# Mutating a minibinder against a DUF5655 domain-containing protein

The target was a DUF5655 domain-containing protein from an unclassified Acutalibacter, or possibly one domain of it.

Target sequence: MDSSNAIDENILLFFNKRPGALPIYERLLKMLTEQAGPFEVQVKATQISFFRRRMFACVSFNRVRPGIKGDFLTVTFGLGQRLSSPRLTATEPYSGRWTHHAVITGPGGIDGELLDWLVQAVEFAEGKR

Starting 70-residue minibinder: MSREERIRERAEEQAERWMERLRAADDEEARAAIMTQLALSGALDADDEEYFERLMPLVLKKLKELKEEE

The two are predicted to dock like this:
């Protein structure tokens, strides 16, 4: 497993199947690192997981809603409460845990709103015992 | 009630909630999206791995039964 705050060979290989999504990931990595500080990255077969003390988010090519067209990156993160936004699909896999998915179709979707949600996810994950 | 029994009861309760969503889905693409949401929820919450290891087979079994009735 490679861990990096930079784009390495394992990251490039992950995006080999959807190279048009790489610019989305590049902007996400840059902006989130700037706003929340560095974090560790674990590349798996179907997702890239983001860690501080605990996993707080992941990105994937998973289709979490119908009708997704073109290049995209699904950003998944957990909170203790449901966020209400048309950008999010939210599920409560069990009481008190809300998993959110945002399908990002271009680098412009990595904006202040998404980054604020991800900072909340870092704080939520770090507060878990 | 033991920890194992609490996990089992929670998984059974939640499986029915997931099935409510799957039964309401408009087509197979919508069902696949719901199953993907479930799988991603388990991947994110590694601390609850035992719970998700019980939940996923329950939902898959119920989904298979639903498709056989259609």
């Amino acid at each position: 497993m490679d861990s990096s705050n930079a784009i390495d060979e394992n990251i490039l290989l992950f995006f080999n199947k959807r190279p048009g999504a790489l610019p989305i990931y590049e902007r996400l990595l840059k902006m989130l690192t700037e706003q929340a500080g560095p974090f560790e990255v674990q590349v798996k077969a179907t997702q890239i997981s983001f860690f501080r003390r605990r996993m707080f988010a992941c990105v994937s090519f998973n289709r979490v809603r119908p009708g997704i067209k073109g290049d995209f990156l699904t950003v998944t993160f957990g909170l203790g409460q449901r966020l209400s936004s048309p950008r999010l699909t939210a599920t409560e896999p069990y009481s008190g845990r809300w998993t959110h998915h945002a399908v990002i179709t271009g680098p412009g979707g990595i904006d202040g709103e998404l980054l604020d949600w991800l900072v909340q996810a870092v704080e939520f994950a770090e507060g878990k015992r | 009630m033991s920890r194992e029994e609490r996990i089992r009861e929670r998984a059974e309760e939640q499986a029915e909630r997931w099935m409510e969503r799957l039964r309401a889905a408009d087509d197979e693409e919508a069902r696949a999206a719901i199953m993907t949401q479930l799988a991603l929820s388990g991947a994110l919450d590694a601390d609850d791995e035992e719970y998700f290891e019980r939940l996923m087979p329950l939902v898959l079994k119920k989904l298979k039964e639903l498709k056989e009735e259609e």

The target site comprised strand residues, including A57, F77, T91 and H101, and loops carrying N62 to G67, P93, Y94 and K128. The binder engaged it mainly through helix 2. All structures were modelled, so every effect on binding is a prediction rather than a measurement.

## Round 1

Helix 2 was mutated from D to Q at position 48, where aspartate had hydrogen-bonded to and rested against target Y94. Predicted binding improved, and this became the working design. Glutamine kept only the packing, so the benefit may have come from removing a charge.

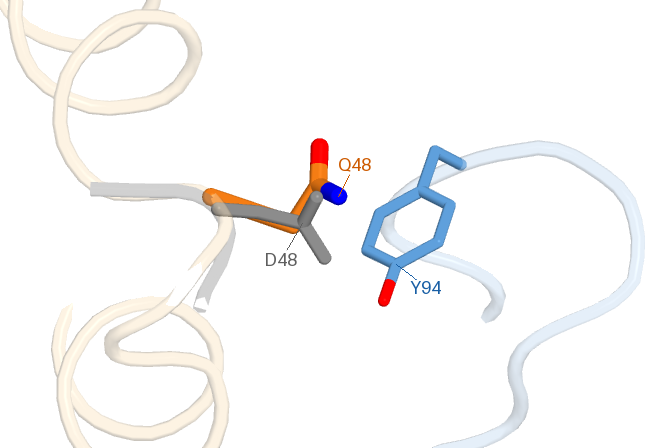
D to Q at position 48 beside target Y94, with the old side chain gray, the new one orange and the target's residues blue. Each close-up shows one of several predicted models, with close polar atoms joined by dashes; the discussion ignores those that don't recur across predictions.

## Round 2

Helix 1 received R to Y at position 21, where arginine had grazed target T91. The variant ranked lower. It adopted a different pose, with tyrosine hydrogen-bonding to target N62 and contacting V64 and H101, apparently a poorer arrangement overall.

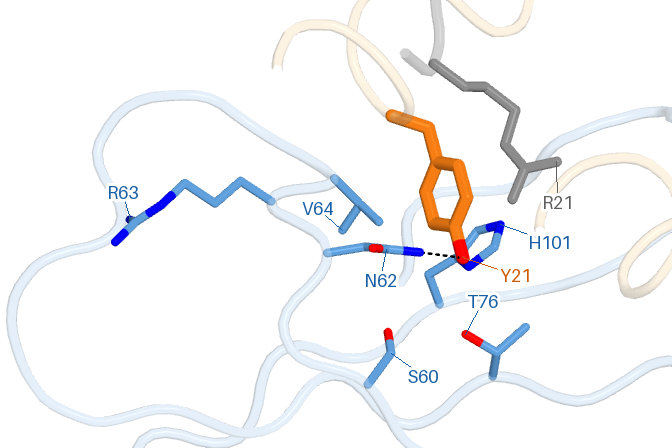
R to Y at position 21 near target N62, V64 and H101, with the old binder superimposed on the new pose.

## Round 3

W to F at position 18 shrank a helix 1 ring that lay against target T91. Predicted binding was greatly reduced. No reliable pose emerged, suggesting that tryptophan helped seat this version of the binder.

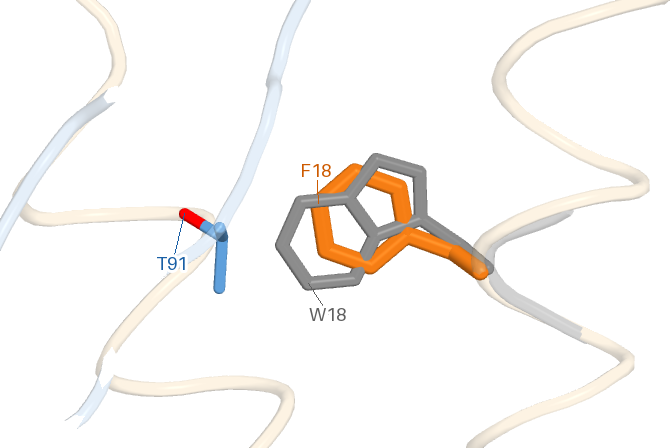
W to F at position 18 near target T91, overlaid on the earlier pose.

## Round 4

D to E at position 47 lengthened a helix 2 residue that brushed target R54 and K128. The variant ranked far lower. Its placement was uncertain, leaving no contacts to explain why.

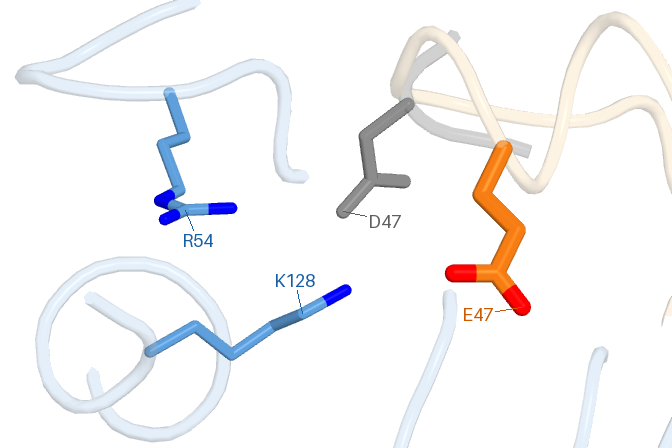
D to E at position 47 near target R54 and K128, overlaid on the earlier pose.

## Round 5

This round combined E to S at position 29, L to Q at position 44 and Y to D at position 51. In helix 2, E29 had contacted target P66 and G67, and L44 a patch including target M55, A57 and F77. The binder's loop residue Y51 had met target P93 and Y94.

Predicted binding was much weaker, with no dependable pose. Placing a polar group on the largely hydrophobic patch was one possible cause.

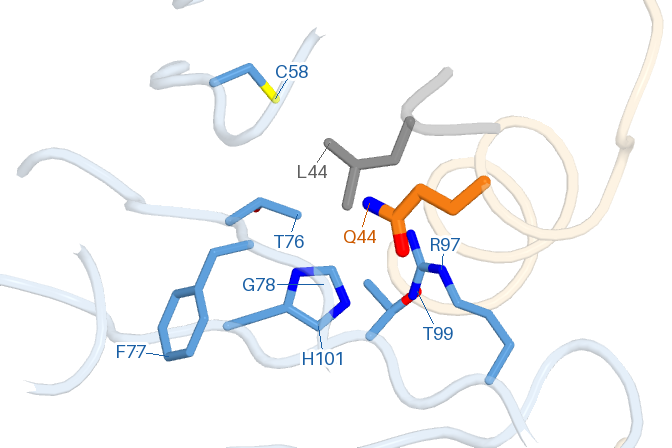
L to Q at position 44 near target T76, F77 and T99, overlaid on the earlier pose.

## Round 6

Q to V at position 14 replaced a helix 1 residue that skimmed target E92, P93 and Y94. The modelled interaction got stronger, and the mutation joined the working design.

Valine made no consistent target contact, so it probably acted indirectly. Binder R10 gained a hydrogen bond to the target P93 backbone, and the binder A43 backbone gained one to target Q47, although some other contacts disappeared.

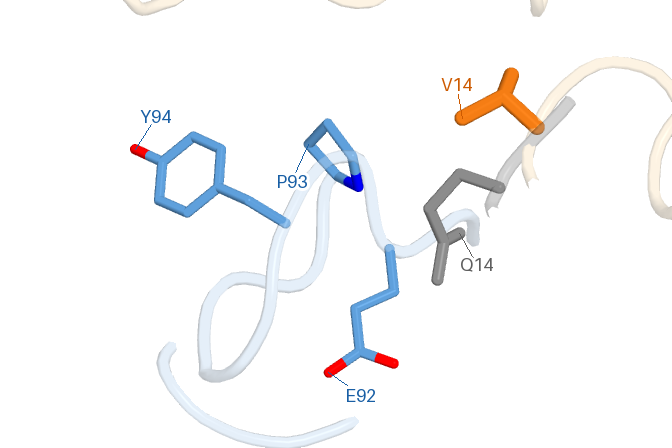
Q to V at position 14 near target E92, P93 and Y94.

## Round 7

R to E at position 8, R to Y at position 21 and D to I at position 45 came together. Binder R8, in helix 1, had lacked stable target contacts, and R21 had grazed target T91. In helix 2, D45 had hydrogen-bonded to target Y94 and formed a salt bridge with R97.

The variant ranked far lower. In a shifted pose, binder Y21 bonded to the target E92 backbone, while I45 merely leaned on target Y94. Losing aspartate's polar contacts may have contributed.

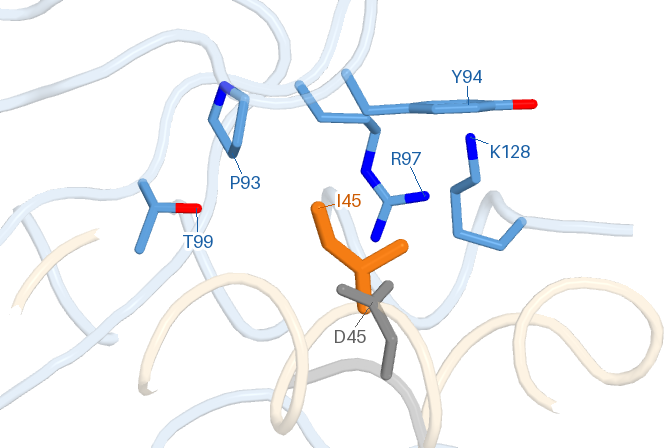
D to I at position 45 near target Y94 and R97.

## Round 8

D to I at position 45 was tested alone, removing the carboxylate that engaged target Y94 and R97. Predicted binding was sharply reduced. The pose shifted and isoleucine met target P93 and R97, packing that apparently could not replace the polar bonds in this background.

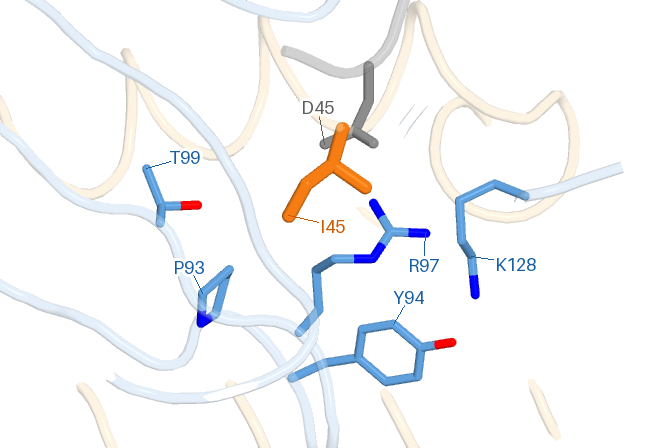
D to I at position 45 near target P93, Y94 and R97.

## Round 9

The mutations were R to Y at position 10, D to L at position 45 and F to H at position 52. Helix 1's R10 had bonded to target P93, binder D45 to target Y94 and R97, and the binder's loop residue F52 had rested on target P93 and Y94.

The modelled interaction got much weaker. Tyrosine reached target Y94 and S95, leucine met P93, Y94 and R97, and histidine scarcely reached Y94. The lost salt bridge and phenylalanine packing were both plausible causes.

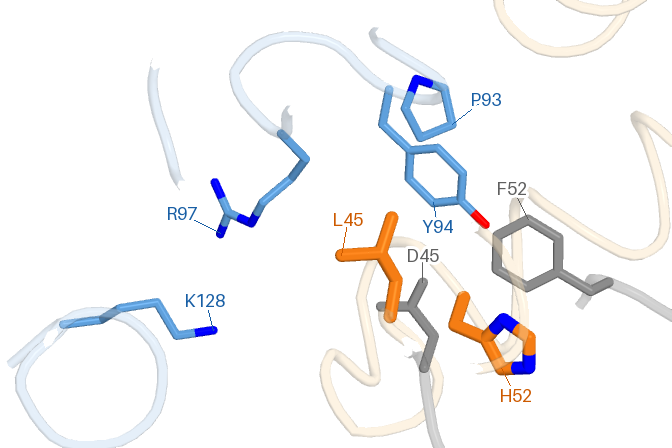
D to L at position 45 and F to H at position 52 near target P93, Y94 and R97.

## Round 10

D to E at position 47 was repeated, with aspartate now forming a salt bridge to target R54. Predicted binding was weaker. Glutamate preserved the bridge, but binder Q48 lost a hydrogen bond it had by then formed with target Y94, hinting that the extra length disturbed its neighbour.

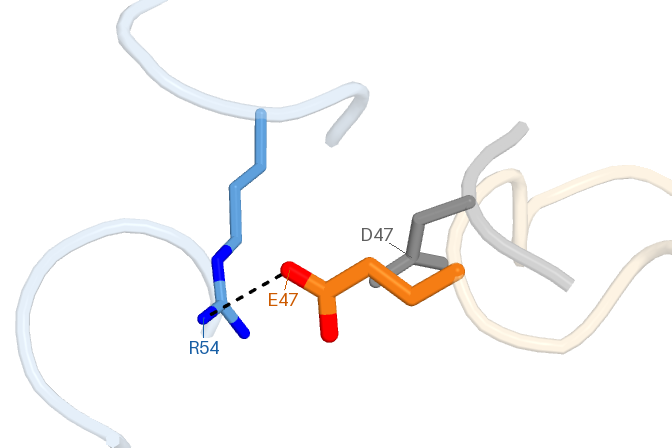
D to E at position 47 beside target R54.

## Round 11

Helix 2 received E to Q at position 29, A to S at position 30 and A to L at position 33. The original residues had lain along the target's V64 to G67 loop, the middle one only lightly.

The variant ranked far lower. The pose shifted and all three left that loop, with glutamine now against target N62. Leucine may have been too bulky, although its effect was not isolated.

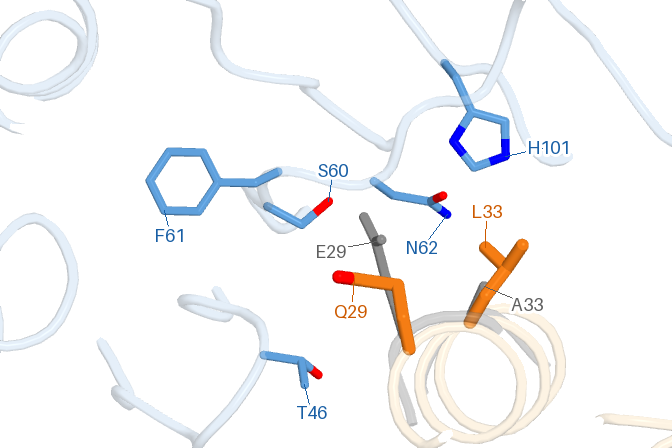
A to L at position 33 and E to Q at position 29 near target N62 and H101, with the old binder superimposed on the new pose.

## Round 12

W to F at position 18 was retried with binder V14 present and tryptophan still against target T91. The variant was predicted to bind much more weakly. Phenylalanine kept that contact, but hydrogen bonds to target Q47 and Y94 were lost elsewhere, suggesting an indirect effect on helix 2.

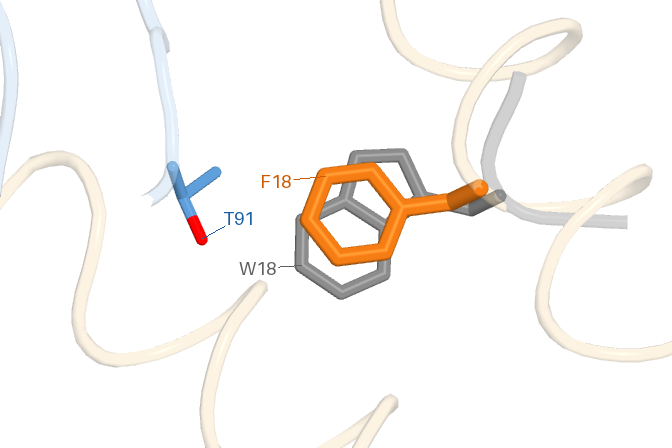
W to F at position 18 beside target T91.

## Round 13

Helix 1 received R to H at position 17, where arginine had lightly touched target E92. Predicted binding was reduced. Histidine made no lasting contact and probably offered less attraction to the acidic side chain.

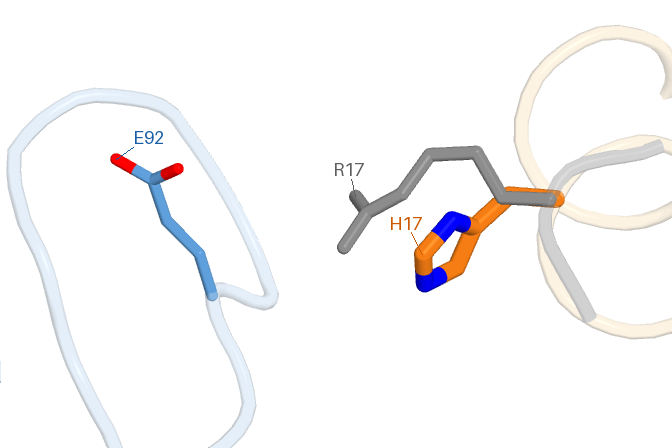
R to H at position 17 near target E92.

## Round 14

A to H at position 43 enlarged a helix 2 residue whose backbone bonded to target Q47. The variant ranked far lower. Histidine also hydrogen-bonded to Q47, but binder R10 and Q48 lost their bonds to target P93 and Y94, perhaps because the ring strained the fit.

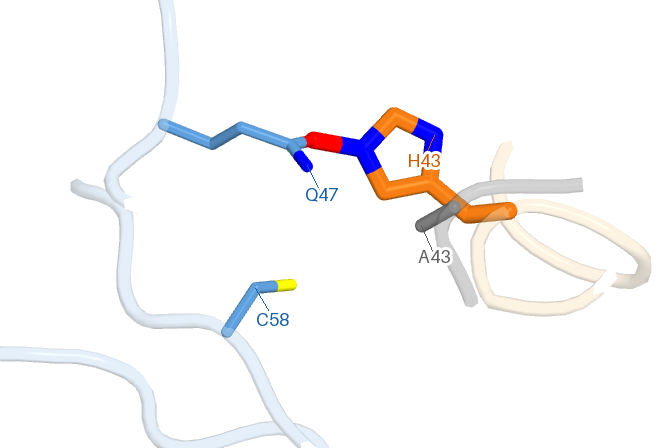
A to H at position 43 near target Q47 and C58.

## Round 15

Helix 2 received A to F at position 30, L to N at position 40 and D to E at position 47. Alanine had grazed target P66, leucine had rested on N62 and H101, and aspartate had paired with R54.

Predicted binding was far weaker, and the binder could not be placed reliably. Glutamate had already been unfavorable alone, and added bulk or lost leucine packing may have compounded this.

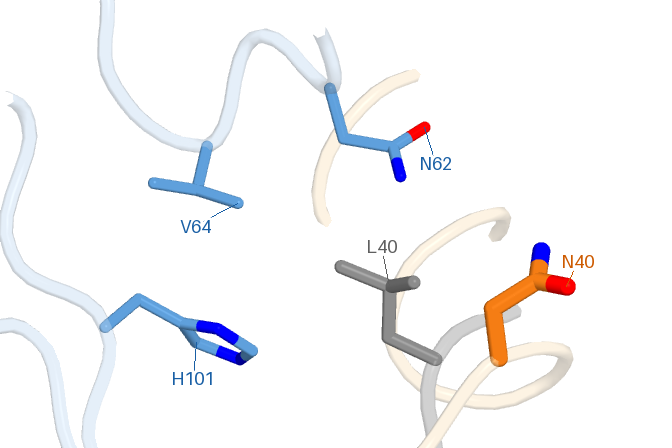
L to N at position 40 near target N62, V64 and H101, overlaid on the earlier pose.

## Round 16

This round combined E to Q at position 29, L to D at position 44 and F to N at position 52. These positions had contacted, respectively, target P66 and G67, the patch around M55 and F77, and P93 and Y94.

The modelled interaction got much weaker, with no trustworthy pose. Burying a charge in place of leucine was a plausible cause, though not tested separately.

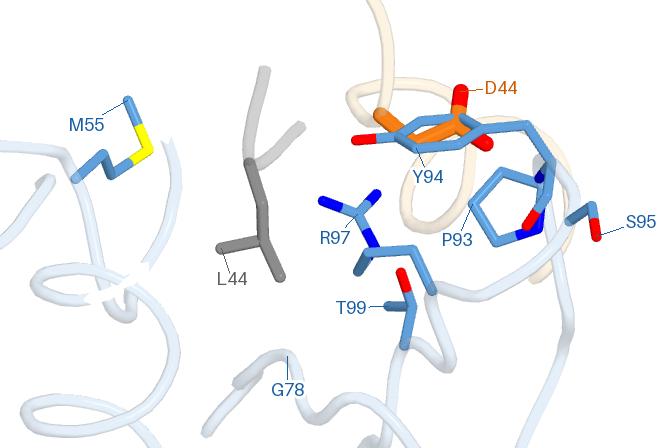
L to D at position 44 near target M55, R97 and T99, overlaid on the earlier pose.

## Round 17

W to F at position 18, R to Y at position 21 and D to I at position 45 were combined. Tryptophan had rested on target T91, arginine had grazed it, and aspartate had bonded to Y94 and R97.

Predicted binding improved, and all three entered the working design. In a shifted pose, phenylalanine contacted target T91 and P93, tyrosine met T91 and bonded to the E92 backbone, and isoleucine covered P93 and Y94. Binder E13 and V14 also gained contacts with this loop. Each mutation had ranked lower alone, so they probably supported the new fit jointly.

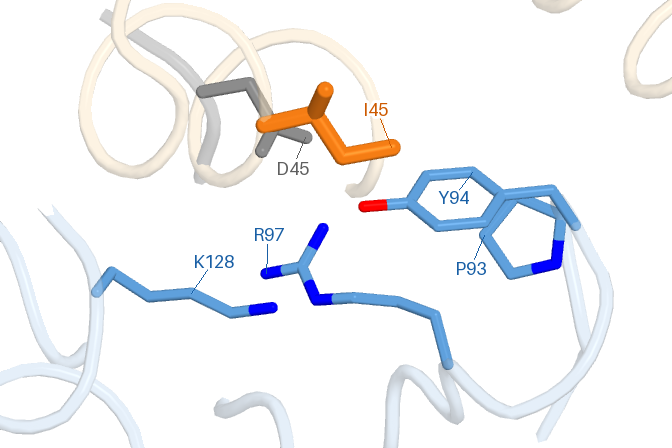
D to I at position 45 beside target P93, Y94, R97 and K128.

## Final design and interface preferences

The best design came from round 17 and ranked far above the start, carrying the new residues V14, F18, Y21, I45 and Q48.

Final sequence: MSREERIRERAEEVAERFMEYLRAADDEEARAAIMTQLALSGALIADQEEYFERLMPLVLKKLKELKEEE

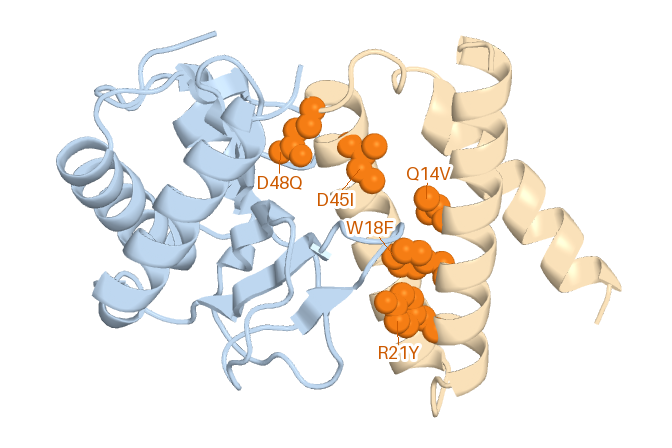
The final complex, with the target pale blue, the binder pale orange and side chains differing from the start as orange spheres.

The predictions favored hydrophobic residues along binder helix 2: L44 against target M55 and F77, L40 against target N62 and H101, and a small A33 beside target V64 and R65. Binder E29 and Q37 added hydrogen bonds to that loop's backbone. These preferences rested on contacts and combined mutations rather than isolated tests.

Around target T91 to Y94, the models favored nonpolar and aromatic packing from binder V14, F18, Y21 and I45, with the last three introduced together. They also preferred arginine at position 17 opposite target E92, neutral glutamine at 48 and the shorter aspartate at 47. They argued against histidine at 43, against removing the aspartate at 45 without compensating packing and, less certainly, against polar replacements at 40, 44 and 52.